# Fitting a nanobody to the helices and strands of BolA

A protein surface that mixes aromatic rings, aliphatic side chains and charged groups poses a double problem. A binder has to cover the nonpolar parts closely while finding partners for any polar groups it takes out of water. Here the surface belongs to BolA, a DNA-binding transcriptional regulator from Alphaproteobacteria, and the binder is a nanobody. No experiment stands behind these structures or binding outcomes; all are computed predictions.

Target sequence: MSTSTDLFFNRPLAEIINKKLSEALNPSELDIQDQSHLHKGHSEAPETGESHFYILIVSSVFDGMTRVSRQKKVFDILKNELKEKIHALSLKTLTPEEYDSMKS

Starting nanobody: EVQLVESGGGLVQPGGSLTLSCAASGSLLDDAAMAWYRQAPGKKRELVAGIYQLDNIEYMDSVKGRFTISRDNAKNSVYLQMNSLRAEDTAVYYCAAFEWDFSLRPVTDWGQGTLVTVSS

Numbering runs sequentially along each chain and follows no antibody scheme. Each variant makes one replacement in the running best, which at first is the starting nanobody.

## CDR3 against the target's strands

Binder Pro106, in the CDR3 loop, rests against target Gln33 and Tyr54. Would Pro106→Val be a gain or a loss for binding to the target?

A large loss is predicted. The variant has no reliable bound model, so its contacts are unknown. Proline's ring may fix the loop in a shape that valine, though similar in size, cannot hold.

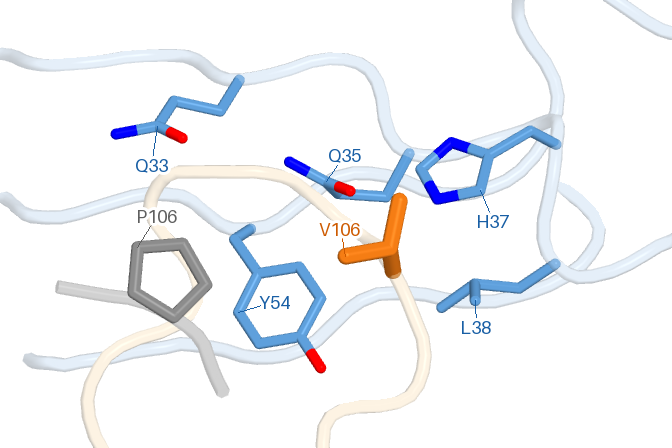
Pro106→Val is laid onto the earlier pose near target Gln33 and Tyr54, with the old side chain gray, the new one orange and target residues blue. Here and below, any dashes link polar atoms that lie close in one sampled model; a bond that most other predictions lack is treated as absent in the text.

## CDR2 around target His87 and Phe75

Binder Glu58 lies against target His87 and forms a hydrogen bond with it. Would the Glu58→Tyr variant bind less well than the running best?

No, it is predicted to bind better, and Tyr58 is carried forward. The tyrosine stays against His87 without the hydrogen bond, and binder Gln53 now reaches target Phe75. An aromatic ring plausibly offers the histidine a broader packing surface.

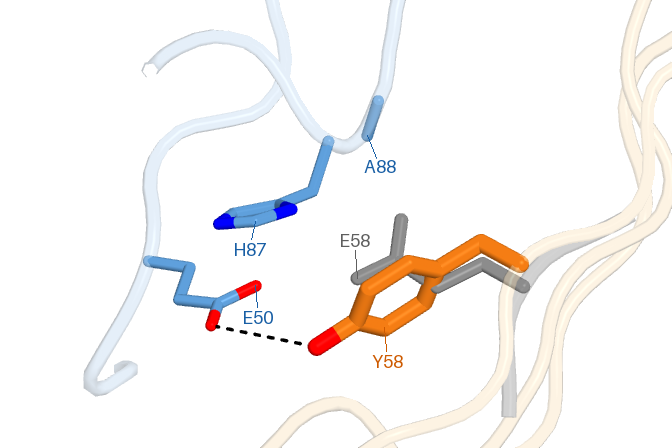
Glu58→Tyr is shown with target Glu50, His87 and Ala88.

Binder Asn56 only grazes target Phe75. After Asn56→Arg, how well does this nanobody bind?

Probably better than before, by the prediction, so Arg56 joins the running best. It lies against target Phe75 and Leu82. The likely advantage is reach: arginine's hydrocarbon stem can cover these nonpolar helix residues while its charged tip stays in water.

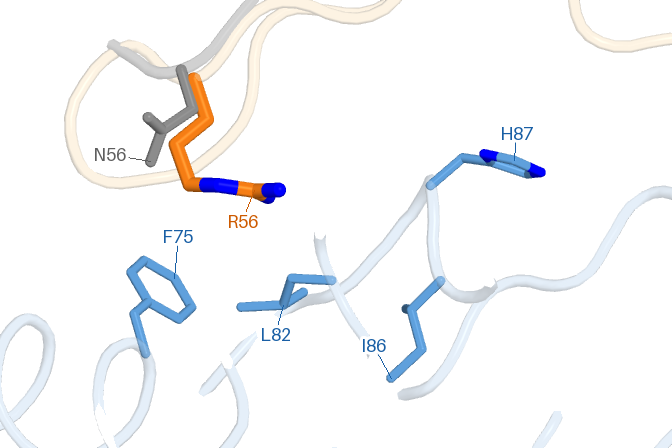
Asn56→Arg is shown with target Phe75, Leu82, Ile86 and His87.

Binder Gln53 nestles among target Gln71, Phe75, Ser90 and Leu91, and hydrogen-bonds to the Leu91 backbone. Would the nanobody bind better or worse after Gln53→Ile?

Far worse, the prediction suggests, and no dependable pose emerges. Isoleucine's side chain cannot form that hydrogen bond, so it may leave a polar backbone group covered but unpaired.

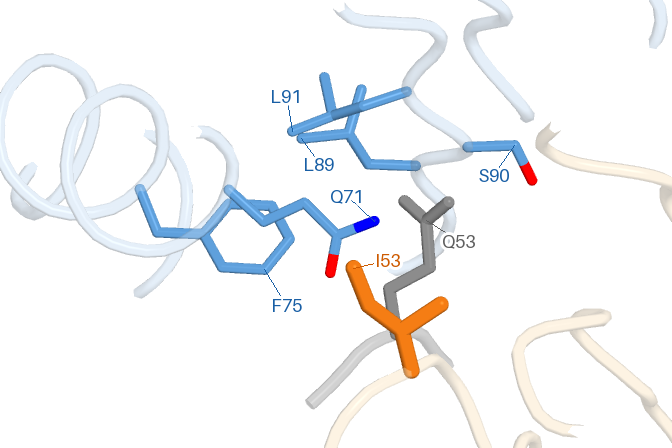
Gln53→Ile is overlaid on the earlier pose beside target Gln71, Phe75, Ser90 and Leu91.

Binder Tyr52 contacts target His52 and Ala88. Does Tyr52→Ser compromise recognition of the target?

Yes, predicted recognition suffers severely, and the nanobody cannot be placed with confidence. Serine keeps a hydroxyl but lacks the ring, which presumably fills the space between the proteins.

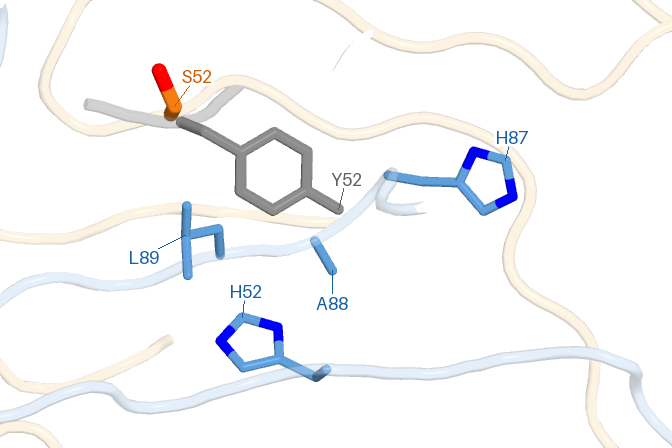
Tyr52→Ser is overlaid on the earlier pose near target His52 and Ala88.

Binder Arg56 lies along target Phe75 and Leu82. Does Arg56→Asp weaken the interaction between binder and target?

Yes, it greatly weakens the computed interaction, so Arg56 stays. With no trustworthy pose, the reason is an inference: aspartate is probably too short to cover this patch, and would hold its charge close to nonpolar groups.

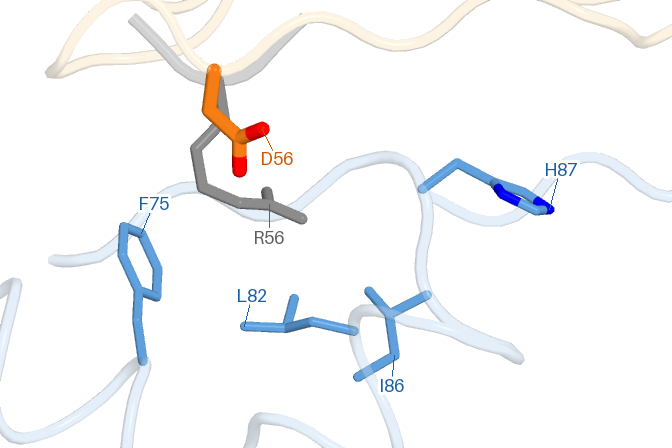
Arg56→Asp is overlaid on the earlier pose near target Pha75 and Leu82.

Back at binder Tyr52, whose ring meets target His52 and Ala88, would Tyr52→Met be a gain or a loss for binding?

A heavy loss is predicted, with the bound arrangement left uncertain. Since neither small, polar serine nor flexible, nonpolar methionine substitutes, the position seems to need tyrosine's broad, rigid shape.

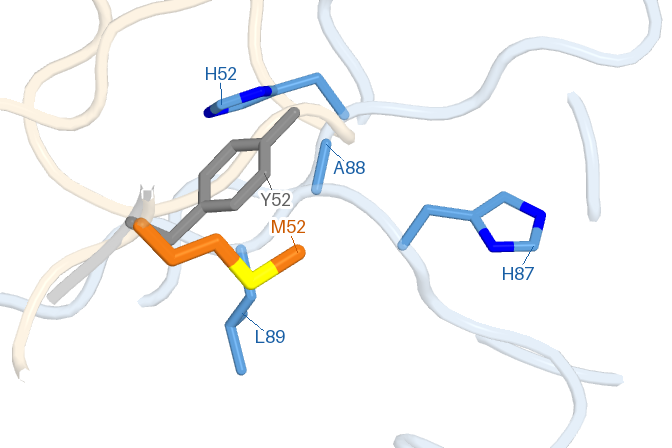
Tyr52→Met is overlaid on the earlier pose near target His52, His87 and Ala88.

## Along the CDR3 loop

Binder Glu99 makes only glancing contact with target Tyr54. Would the Glu99→Leu variant bind less well than the running best?

Yes, it is expected to bind far less well, and no convincing complex results. So faint a contact does not explain the drop. An acidic or polar group here may help CDR3 adopt its binding shape.

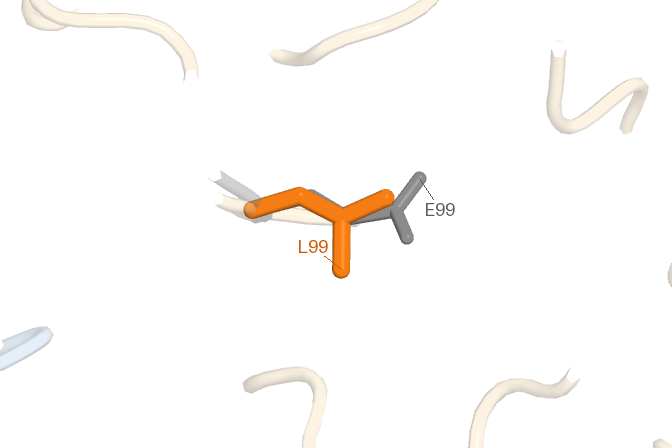
Glu99→Leu is overlaid on the earlier pose, with no target residue close enough to draw.

Binder Val107 hydrogen-bonds through its backbone to target Tyr54. After Val107→Ser, how well does the nanobody bind?

Probably much less well than before, according to the prediction, which settles on no firm pose. Serine has the same backbone groups, so the effect is likely indirect. Branched valine favors an extended chain and may keep that backbone aligned with the tyrosine.

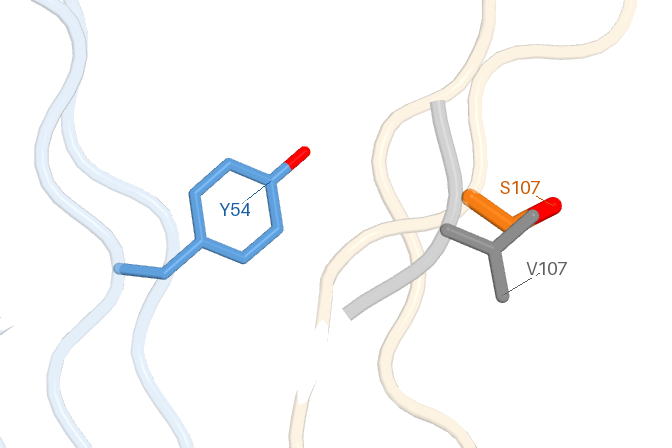
Val107→Ser is shown with target Tyr54.

Binder Phe102 has no lasting contact with BolA. Would the nanobody bind better or worse after Phe102→Leu?

Neither: predicted binding is similar, and the running best keeps Phe102. Leucine also finds no consistent partner on the target, which probably explains why the replacement matters so little.

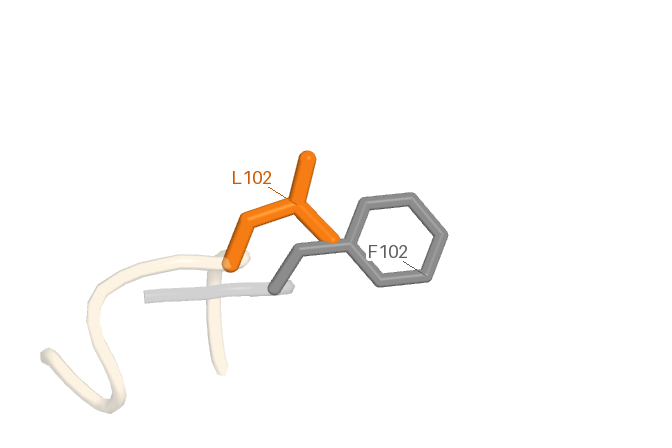
Phe102→Leu is shown, with no target residue near enough to draw.

Binder Pro106 still sits against target Gln33 and Tyr54. Does Pro106→Ser compromise recognition?

Yes, modelled recognition falls sharply, leaving no clear pose to inspect. Serine would be expected both to loosen the backbone and to offer the target's tyrosine less nonpolar surface.

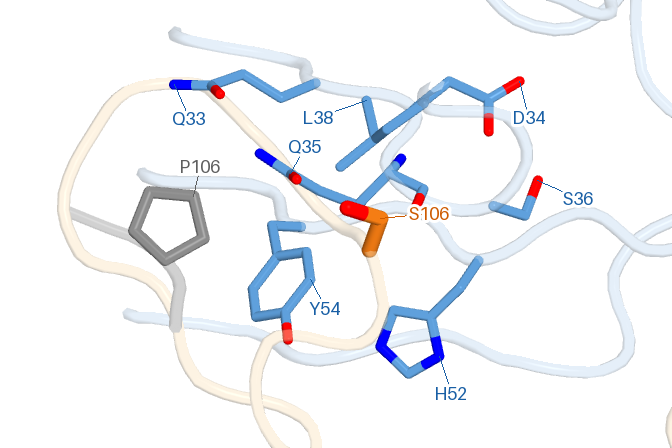
Pro106→Ser is overlaid on the earlier pose near target Gln33, Gln35 and Tyr54.

Tryptophan brings a much larger ring system to the same spot beside target Gln33 and Tyr54. Does Pro106→Trp weaken the interaction?

Yes, the predicted interaction is far weaker, and the variant's placement is unresolved. Tryptophan may crowd the site, but branched, small and bulky replacements all fare badly here, which points to proline's particular geometry as the shared missing feature.

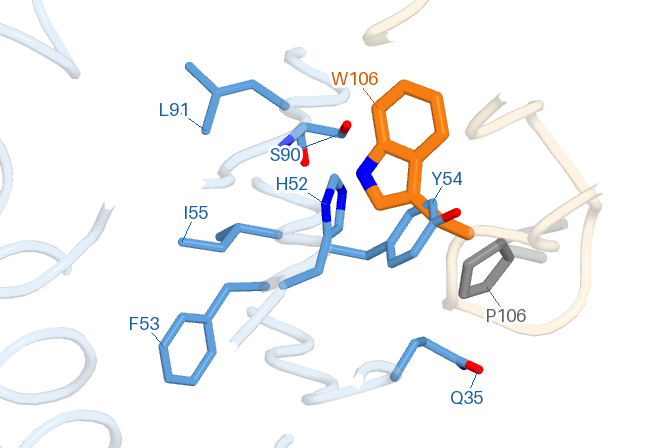
Pro106→Trp is overlaid on the earlier pose near target His52, Tyr54 and Ser90.

Binder Glu99 just brushes target Tyr54, and aspartate carries the same charge on a shorter side chain. Would Glu99→Asp be a gain or a loss for binding?

A gain is predicted, and Asp99 is carried forward. It still hardly meets Tyr54, but binder Asp30, in CDR1, gains a salt bridge to target Arg67. Local contacts do not explain the improvement. Given the leucine result, a shorter acid may preserve useful polarity while letting the nanobody settle a little differently.

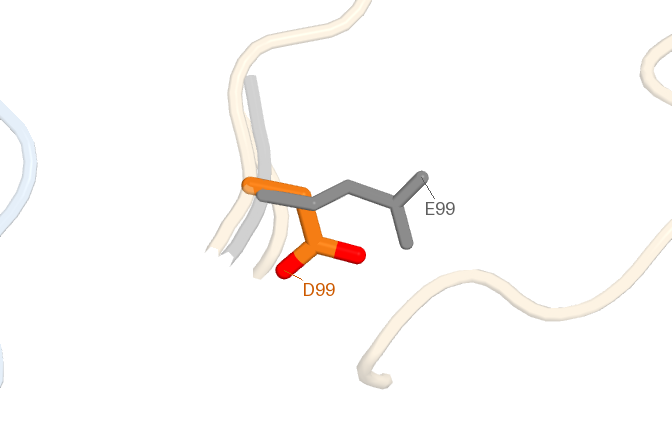
Glu99→Asp is shown, with no target residue within drawing distance.

## CDR1 at target Arg67

Binder Asp30 now pairs its charge with target Arg67. Would the Asp30→Asn variant bind less well than the running best?

Yes, far less well by prediction, and without a reliable pose. Asparagine is nearly the same shape but neutral, so the negative charge is probably what counts beside this arginine.

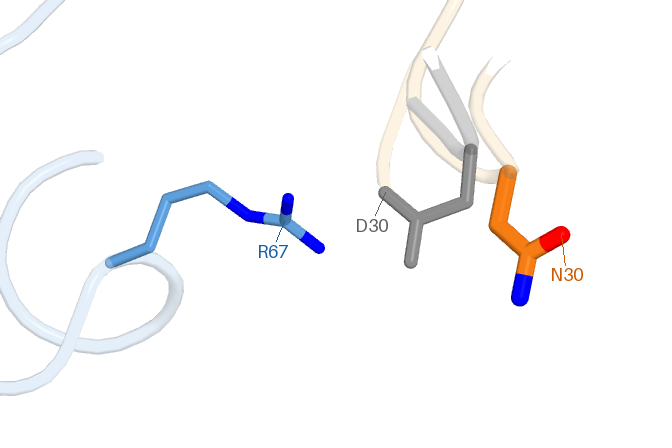
Asp30→Asn is overlaid on the earlier pose beside target Arg67.

## CDR3 around target Tyr54

Binder Phe98 presses against target His52 and Tyr54. After Phe98→Val, how well does the nanobody bind?

It is predicted to bind much less well than before. Valine still touches target Tyr54 but no longer reaches His52, and the hydrogen bond from the binder's Val107 backbone to Tyr54 disappears. The phenyl ring appears both to span the target's rings and to support the neighboring stretch of loop.

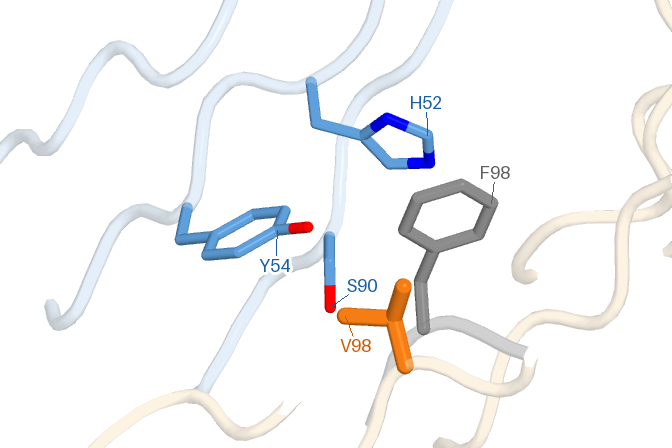
Phe98→Val is shown with target His52, Tyr54 and Ser90.

Binder Thr108 forms a hydrogen bond with target Tyr54. Would the nanobody bind better or worse after Thr108→Arg?

Much worse, apparently, in a prediction that yields no well-defined complex. Arginine can form hydrogen bonds too, but it is probably too long to reproduce threonine's close fit.

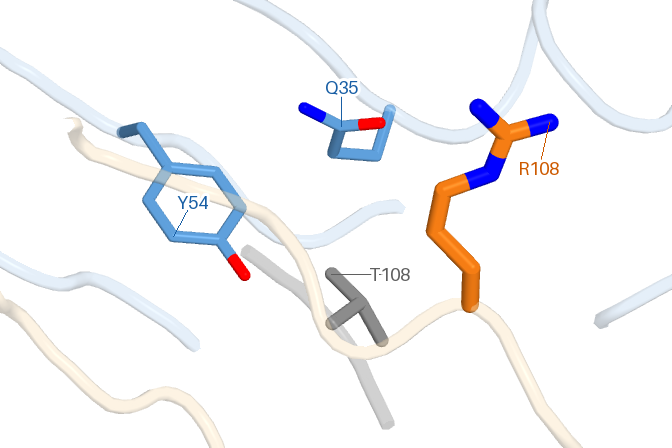
Thr108→Arg is overlaid on the earlier pose near target Gln35 and Tyr54.

## The whole interface

The best design overall combines Glu58→Tyr, Asn56→Arg and Glu99→Asp. It is predicted to bind far better than the starting nanobody, and its interface is modelled with confidence.

Final sequence: EVQLVESGGGLVQPGGSLTLSCAASGSLLDDAAMAWYRQAPGKKRELVAGIYQLDRIYYMDSVKGRFTISRDNAKNSVYLQMNSLRAEDTAVYYCAAFDWDFSLRPVTDWGQGTLVTVSS

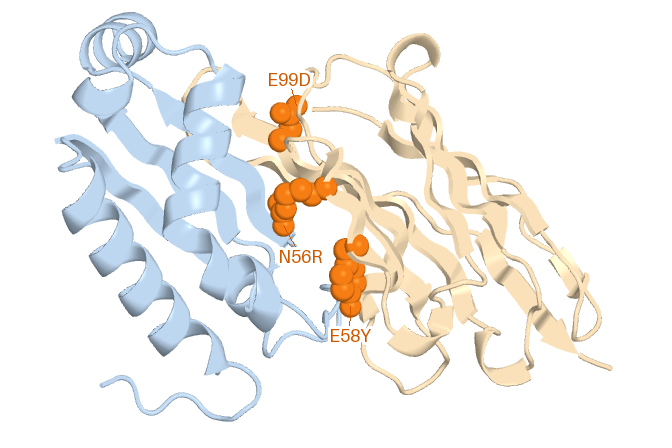
The final complex shows the target in pale blue and the binder in pale orange, with side chains that differ from the start as orange spheres.

On BolA's strands, the predictions favor a precisely shaped CDR3 around target Tyr54, with an aromatic ring at binder position 98, proline at 106, valine at 107 and a compact hydrogen-bonding threonine at 108. A short acid does best among the residues tried at 99, while 102 accepts phenylalanine or leucine. Binder Leu54, Trp100 and Leu104 add nonpolar packing in the model, though no variant tests them.

Toward the helices and adjoining loops, the predictions favor tyrosines at binder positions 52 and 58, a glutamine at 53 to pair with the target's Leu91 backbone, and a long arginine at 56 to reach target Phe75. They also favor negative charge facing target Arg67, supplied by binder Asp30 and the untested Asp31.

They disfavor giving up the rings at binder positions 52 and 98, replacing Pro106, putting serine at 107 or arginine at 108, making 53 or 99 nonpolar, neutralizing Asp30, and placing a short acid at 56 beside the target's nonpolar helix patch.